Mutating an antibody against a Trm112 family protein

The target is a small Trm112 family protein from Actinomycetes. The site lies across its flexible-looking N-terminal stretch and a patch of strands, loops and helix where hydrophobic and acidic side chains sit close together. The binder is an antibody Fv with a heavy chain (HC) and a light chain (LC). All structures and binding effects here are computed, not measured, and may be mistaken.

Target sequence: MAGAPAGSGEPWREEWVRSLLRCPVDHAELRDVALADEVAGLACTDAGHRVAYPVIDGVPVLLVDDAVPLG

Starting design: VH: QVQLVQSGAEVKKPGSSVKVSCKASGYIFRFYSINWVRQAPGQGLEWMGRVLAIHGSTDYAEKFKKRVTITADKSTSTAYMELSSLRSEDTAVYYCARADQKTYSLPYWGQGTLVTVSS VL: EIVLTQSPDFQSVTPKEKVTITCSANSAVDYIYWYQQKPDQSPKLWVHGNTKLESGVPSRFSGSGSGTDFTLTINSLEAEDAATYYCHHVTRSSGTFGGGTKVEIK

Predicted complex (target, then binder):
Amino acid sequence: MAGAPAGSGEPWREEWVRSLLRCPVDHAELRDVALADEVAGLACTDAGHRVAYPVIDGVPVLLVDDAVPLG
Amino acid sequence: QVQLVQSGAEVKKPGSSVKVSCKASGYIFRFYSINWVRQAPGQGLEWMGRVLAIHGSTDYAEKFKKRVTITADKSTSTAYMELSSLRSEDTAVYYCARADQKTYSLPYWGQGTLVTVSS
Amino acid sequence: EIVLTQSPDFQSVTPKEKVTITCSANSAVDYIYWYQQKPDQSPKLWVHGNTKLESGVPSRFSGSGSGTDFTLTINSLEAEDAATYYCHHVTRSSGTFGGGTKVEIK
């Protein structure tokens, strides 16, 4: 897996994993977004909370300090 | 533009340590690992290890594992490589390189830092 | 541990002739990356994912291979291609380079 081209082995995309992931601030559901340089992200779906969390090394980083503002 | 700017050349005595810095700009530093690769005069490239900036986690080549410490400072977007117990065979150019987030290949390299170890 | 063996160590080639550089792994790997390095310069990623040329790399270059045997080819050598070429296997947590192949213009 490590060192492979893009798209290989992405467990965090499995439906059952996704159903467990929630925004650490407001517990809203998360939706897929692309961040800078095509880094995968998980955006909070709460209209008043415009942030996304990066997915790094196949792991969603659901930490407030690592959130990326969405404008 | 992704840019990696390393600290200047160093002359060290055997038994001492060296710490080389790598200042990153032009990208979101915490999203990527910084790798360290060295090249002794007239020799090939040798991977030393990496640090993933978001968590500070490291992986080291077995050859260097007991003597190298690689760190990242998110607040200054700077990675460091410290090599201890220096010997003459550690004389080399030391490169930092930013890995691709998905493939881990090395598309961006610093300019290199010559470290000379002599008595 | 993956070990990459490049061959030849050195070759001097007449302009416009074909250059072939091989990289052999001690066990099967999925992907090899190639780097070009000129004297006193940092390495440059040249070919990624066995076959895909990095942006700006001339089409006279090609990469091929799978399993344990990989090749970098220059189908008609130009003066600016004189350099040392390295193959590279990398995972999230490890990396290794081949020993390099120095290519000179005869």
């Amino acid at each position: 897996m490590a060192g492979a081209p893009a798209g290989s082995g992405e467990p965090w995309r499995e439906e059952w994993v996704r159903s467990l992931l929630r925004c650490p601030v407001d517990h809203a559901e998360l939706r897929d977004v692309a961040l800078a340089d095509e880094v995968a992200g998980l955006a909070c779906t709460d209209a008043g909370h415009r942030v996304a969390y990066p997915v790094i090394d196949g792991v969603p980083v659901l930490l407030v300090d690592d959130a990326v503002p969405l404008g | 533009q992704v840019q990696l700017v390393q600290s200047g050349a160093e002359v060290k005595k055997p038994g001492s340590s060296v710490k080389v810095s790598c200042k990153a700009s032009g990208y979101i530093f915490r999203f990527y690992s910084i790798n360290w690769v060295r090249q002794a005069p007239g020799q090939g490239l040798e991977w030393m290890g990496r640090v993933l900036a978001i968590h500070g986690s490291t992986d080291y080549a077995e050859k260097f594992k007991k003597r190298v410490t690689i760190t990242a400072d998110k607040s200054t977007s700077t990675a460091y490589m410290e090599l201890s117990s220096l010997r003459s065979e550690d004389t080399a150019v030391y490169y930092c390189a930013r890995a691709d987030q998905k493939t881990y290949s090395l598309p961006y390299w610093g300019q290199g830092t010559l470290v000379t170890v002599s008595s | 541990e993956i070990v990459l063996t490049q061959s030849p160590d050195f070759q001097s080639v007449t302009p416009k002739e074909k250059v072939t550089i091989t990289c052999s792994a001690n066990s099967a790997v999925d992907y090899i990356y190639w780097y070009q390095q000129k004297p006193d310069q940092s390495p440059k990623l040249w070919v990624h994912g066995n076959t895909k040329l990095e942006s700006g790399v001339p089409s006279r270059f090609s990469g091929s291979g799978s399993g344990t045997d990989f090749t970098l080819t220059i189908n008609s050598l130009e003066a600016e291609d004189a350099a040392t070429y390295y193959c590279h296997h990398v995972t999230r947590s490890s990396g290794t380079f081949g020993g390099g192949t120095k290519v000179e213009i005869k």

Numbering is sequential along each chain rather than following an antibody scheme. Binder residues carry HC or LC, and residues without a prefix belong to the target. Each variant is compared with the working design, the best so far, which at first is the starting design.

If we introduced HC F31N, should we expect the binder to improve? Prediction: no, expect a decline. In CDR-H1, HC F31 lies against a hydrophobic patch formed by L35, V39, P54, I56 and V68. With asparagine, the complex can no longer be modelled with confidence, so its contacts are unknown. A small polar amide is probably a poor substitute for a ring on this greasy surface. HC F31 stays.

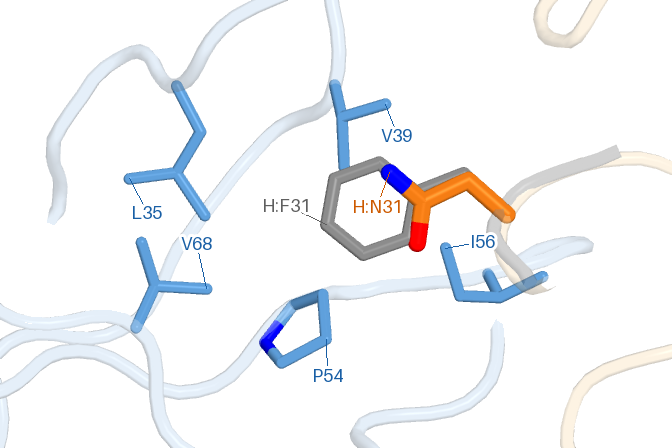
HC F31N near L35, V39, P54, I56 and V68, with the old side chain gray, the new one orange and target residues blue. Only one of the repeated predictions is pictured each time, with dashes for its possible hydrogen bonds; the discussion ignores those that don't recur across predictions.

Statement: HC I28V would impair recognition of the target. True? Prediction: not true; recognition stays steady. This CDR-H1 isoleucine only grazes A36, and valine does the same with one carbon fewer. That carbon apparently contributes little. With no gain, the mutation is not adopted.

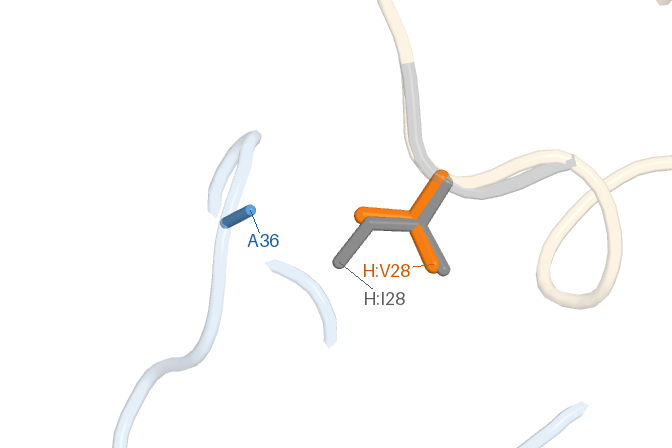
HC I28V beside A36.

Does LC Y33I sacrifice binding strength? Prediction: no, strength is preserved. The CDR-L1 tyrosine hydrogen bonds to the backbone of G3, whereas isoleucine has no hydroxyl and makes no lasting contact. Elsewhere, HC D100 now meets E38, HC Q101 meets I56, and HC K102 comes near the like-charged R13. The lost bond may be minor, or offset by the new packing. The working design keeps tyrosine.

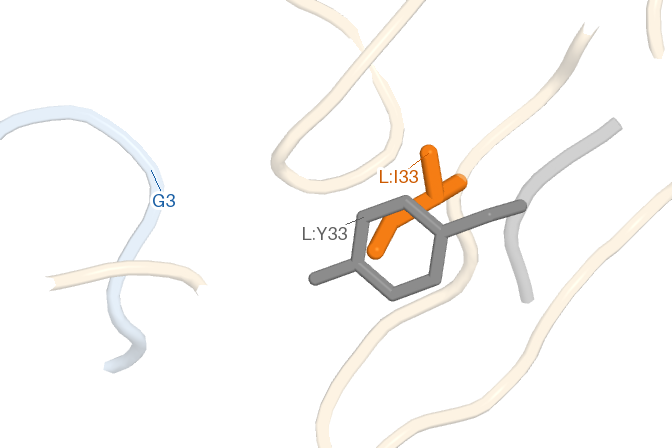
LC Y33I beside G3.

Does HC R30N weaken binding? Prediction: yes, it does. The CDR-H1 arginine rests against D66, forms a salt bridge with it and hydrogen bonds to its backbone. The asparagine variant has no reliable modelled placement on the target. Being short and neutral, asparagine presumably cannot match arginine's combination of reach and charge. HC R30 is retained.

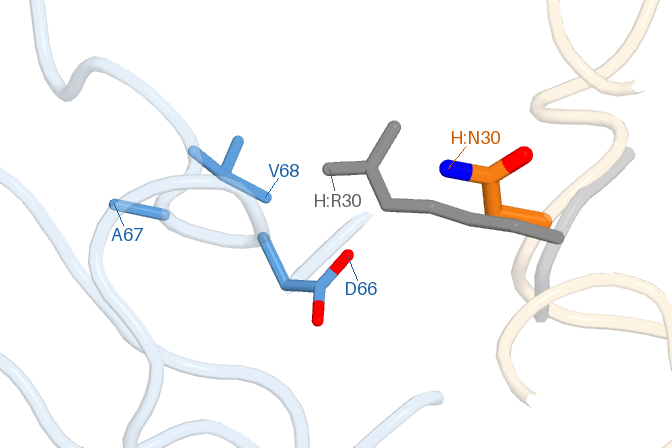
HC R30N near D66, A67 and V68.

Is binding to the target preserved, improved, or reduced following LC R92I? Prediction: preserved. In CDR-L3, arginine lies against D57, and isoleucine takes over that contact. A positive charge seems unnecessary here, even beside an aspartate. The working design is unchanged.

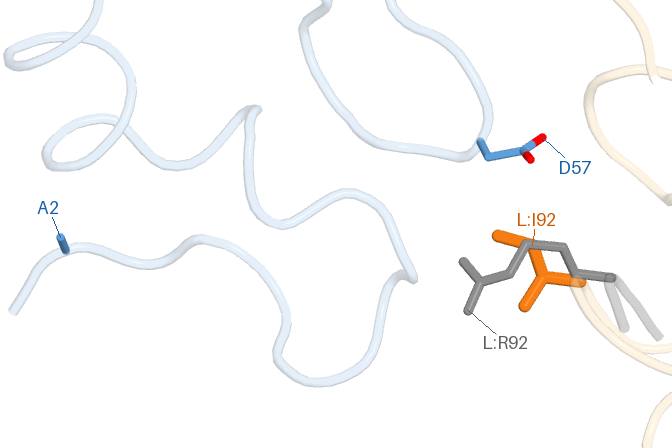
LC R92I with A2 and D57.

If we introduced HC F31T, should we expect the binder to improve? Prediction: no, expect a decline. The ring's contacts with L35, V39, P54, I56 and V68 again give way to an uncertain binding arrangement. Threonine offers a methyl group, but is probably too small and polar to cover the patch. The mutation is dropped.

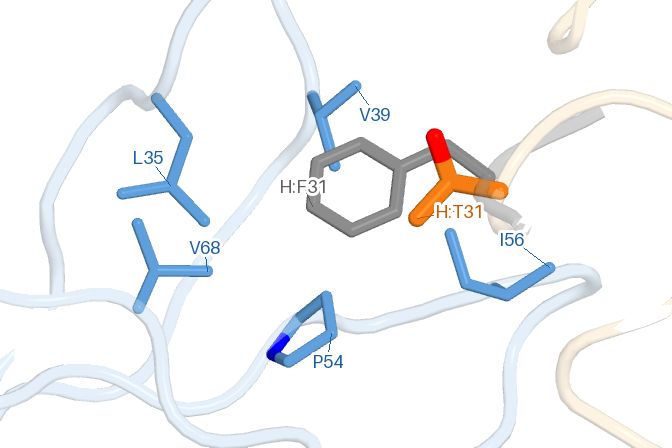
HC F31T near L35, V39, P54, I56 and V68.

Statement: HC F31Q would impair recognition of the target. True? Prediction: true, recognition would be impaired. Glutamine reaches farther than asparagine or threonine, yet it too leaves the binder's position unresolved. Together, these variants suggest that the patch needs a broad nonpolar side chain, though they do not show that it must be aromatic. Phenylalanine remains.

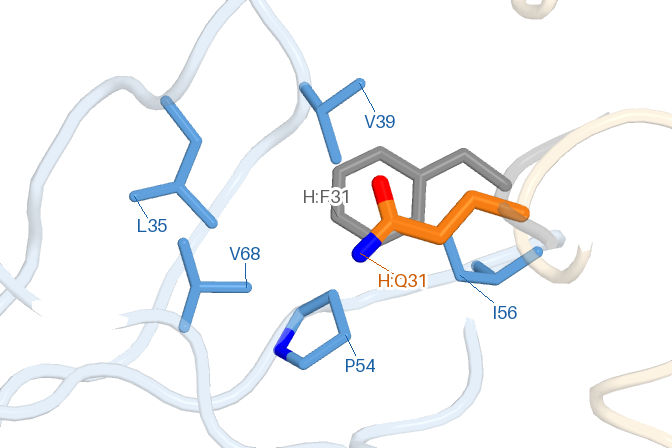
HC F31Q near L35, V39, P54, I56 and V68.

Does HC D100R sacrifice binding strength? Prediction: no, strength improves. The CDR-H3 aspartate has no stable contact, while arginine lies against E38. HC Q101 also gains a backbone hydrogen bond to E38, and HC F31 extends its contact to A36. Reversing the charge plausibly suits this acidic neighborhood, although no salt bridge to E38 appears. The predicted gain comes despite losing the salt bridges from HC R30 to D66 and from HC R50 to D57. HC D100R joins the working design.

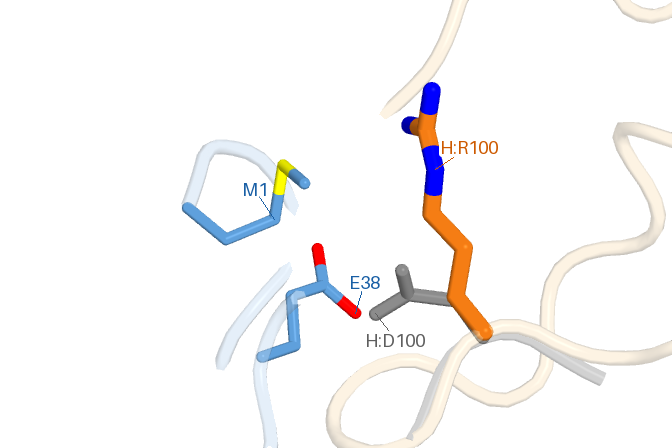
HC D100R with M1 and E38.

Does HC G56D weaken binding? Prediction: no, it strengthens it. Neither glycine nor aspartate at this CDR-H2 position holds a contact with the target. However, the neighboring HC H55 now settles against I56 and D57, and HC R30 recovers its salt bridge with D66. Replacing a flexible glycine may favor a better-fitting loop shape, but that is an inference. HC G56D is carried forward.

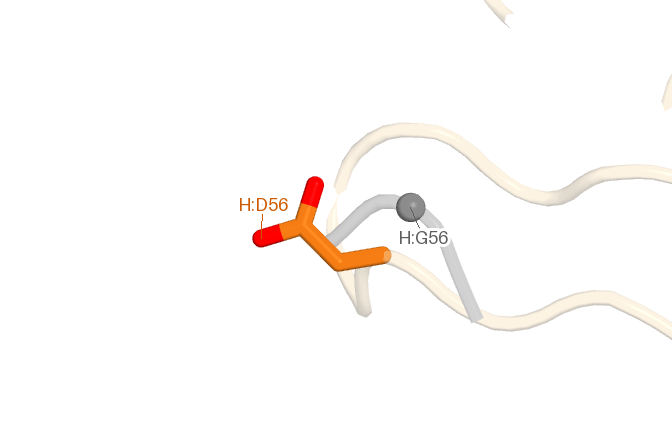
HC G56D, with no target residue close enough to be drawn.

Is binding to the target preserved, improved, or reduced following LC R92S? Prediction: preserved. In the current working design, this arginine both touches D57 and forms a salt bridge with it. Serine gives up both at no evident cost. As with isoleucine, the result suggests that the position contributes little, perhaps because an exposed charge pair competes with water. Arginine stays.

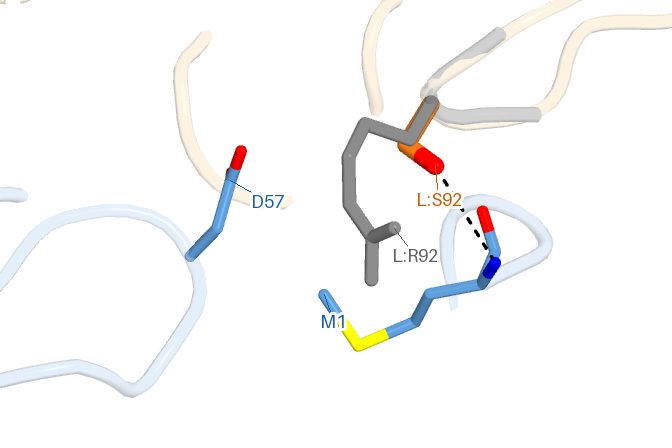
LC R92S with M1 and D57.

If we introduced LC D30Y, should we expect the binder to improve? Prediction: no, expect no meaningful change. The CDR-L1 aspartate just brushes M1. Tyrosine lies against M1, G3 and A4, and its backbone hydrogen bonds to that of A2. LC I2 and LC A28 also engage the N-terminus, while HC Q101 loses contact with I56 and LC Y31 with G3. Those losses may cancel the gains, or holding a probably mobile tail may bring little benefit. The variant is set aside.

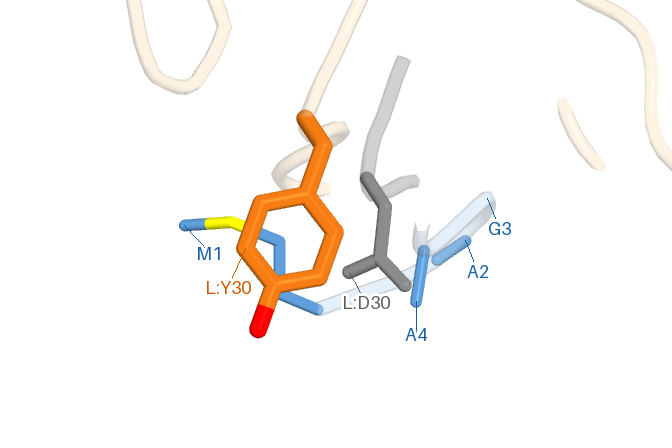
LC D30Y beside M1, A2, G3 and A4.

Statement: HC H55F would impair recognition of the target. True? Prediction: not true; recognition would improve. In CDR-H2, histidine touches I56 and D57. Phenylalanine keeps I56 and trades the aspartate for V59 and V61. Its nonpolar ring likely suits this cluster of aliphatic side chains better than the polar imidazole does. HC H55F enters the working design.

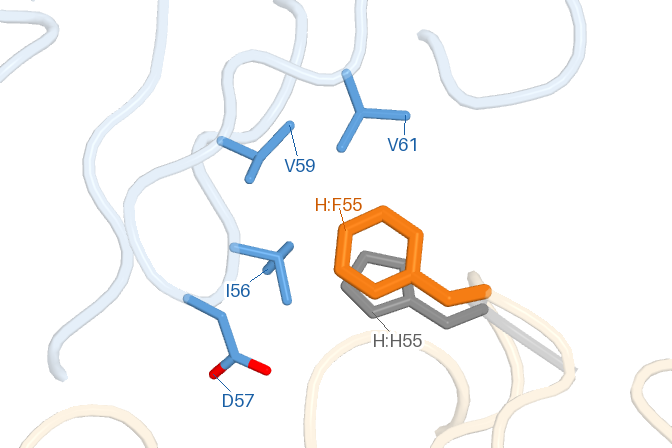
HC H55F with I56, D57, V59 and V61.

Does LC D30S sacrifice binding strength? Prediction: no, strength is preserved. The aspartate now only skims A6, and serine makes no persistent contact. Since both a large ring and a small polar group are tolerated, this position seems peripheral. LC D30 is kept.

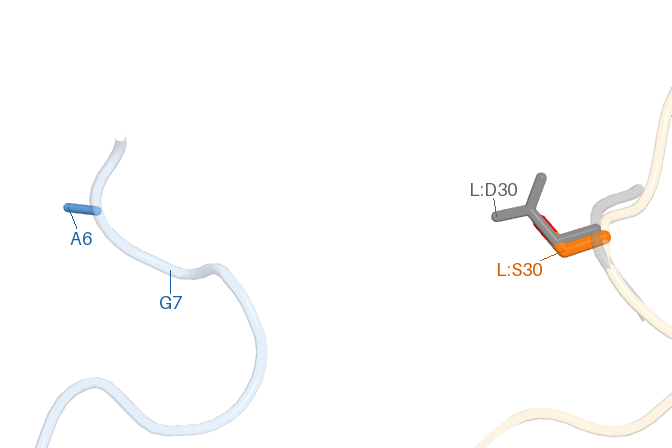
LC D30S near A6 and G7.

Does LC G49N weaken binding? Prediction: no, binding looks unaffected. This CDR-L2 glycine makes only glancing contact with G3, and asparagine finds no regular partner on the target. There appears to be little to lose or gain, so glycine remains.

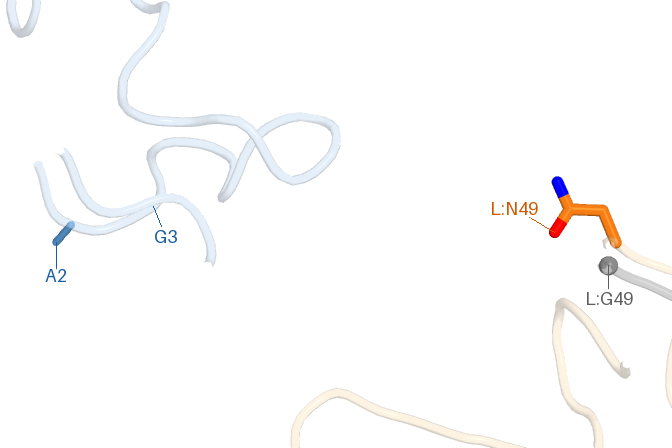
LC G49N near A2 and G3.

Is binding to the target preserved, improved, or reduced following HC I54L? Prediction: reduced. In CDR-H2, leucine touches I56, V61 and D66, just as isoleucine does. The neighboring HC F55 loses V59, while HC Q101 gains a hydrogen bond to the backbone of D57. The contacts do not fully explain the decline, but leucine's different branching may disturb the fit of the adjacent ring. HC I54 is retained.

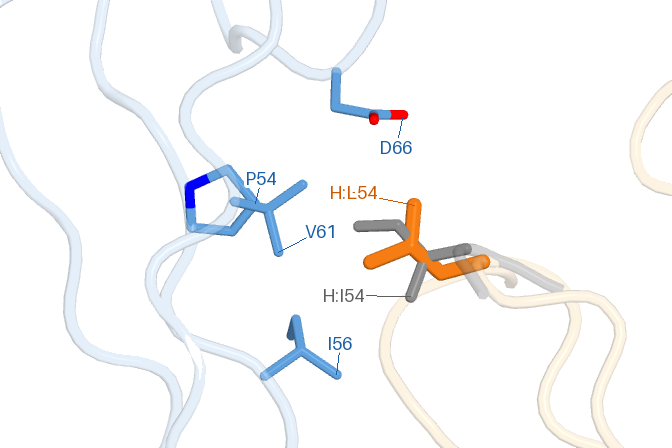
HC I54L with P54, I56, V61 and D66.

If we introduced LC K52Q, should we expect the binder to improve? Prediction: no, expect no meaningful change. Neither lysine nor glutamine at this CDR-L2 position stays in contact with the target, which probably explains why removing the charge matters so little. The mutation is not kept.

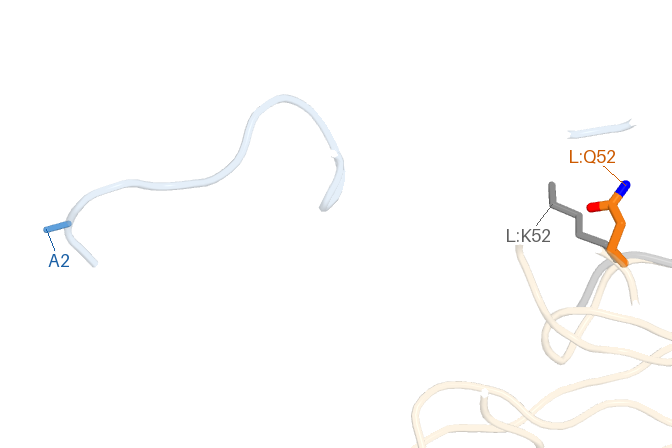
LC K52Q near A2.

The best design overall combines HC D100R, HC G56D and HC H55F with the original light chain. It is predicted to bind far better than the starting design, and its interface is modelled with confidence.

Final design: VH: QVQLVQSGAEVKKPGSSVKVSCKASGYIFRFYSINWVRQAPGQGLEWMGRVLAIFDSTDYAEKFKKRVTITADKSTSTAYMELSSLRSEDTAVYYCARARQKTYSLPYWGQGTLVTVSS VL: EIVLTQSPDFQSVTPKEKVTITCSANSAVDYIYWYQQKPDQSPKLWVHGNTKLESGVPSRFSGSGSGTDFTLTINSLEAEDAATYYCHHVTRSSGTFGGGTKVEIK

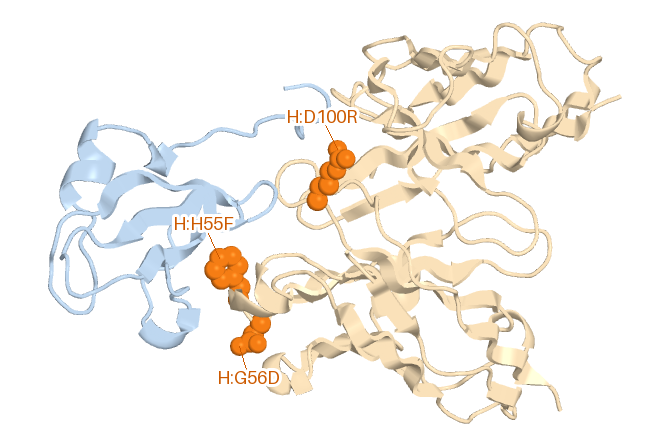
The whole final complex, with the target pale blue, the binder pale orange and side chains that differ from the start as orange spheres.

The predictions favor a heavy chain that covers the target's hydrophobic surface. HC 31 wants a large nonpolar side chain such as phenylalanine over L35, A36, V39, P54, I56 and V68. Isoleucine at HC 54 and phenylalanine at HC 55 extend that cover across I56, V59 and V61. Behind them, aspartate is preferred to glycine at HC 56, apparently for an indirect effect.

Around this surface, the predictions favor arginine facing the acidic residues, at HC 30 against D66 and at HC 100 beside E38. The final model also pairs HC R98 with D37 and HC K102 with E10, and has HC Q101 and HC Y104 hydrogen bonding to D57, though none of these binder positions is tested by mutation.

The changes to avoid are smaller polar residues at HC 31, a short neutral residue such as asparagine at HC 30, and even the conservative switch to leucine at HC 54. The light-chain positions tested are tolerant, and neither extra contact with the target's N-terminus nor the LC R92 salt bridge brings a clear predicted advantage.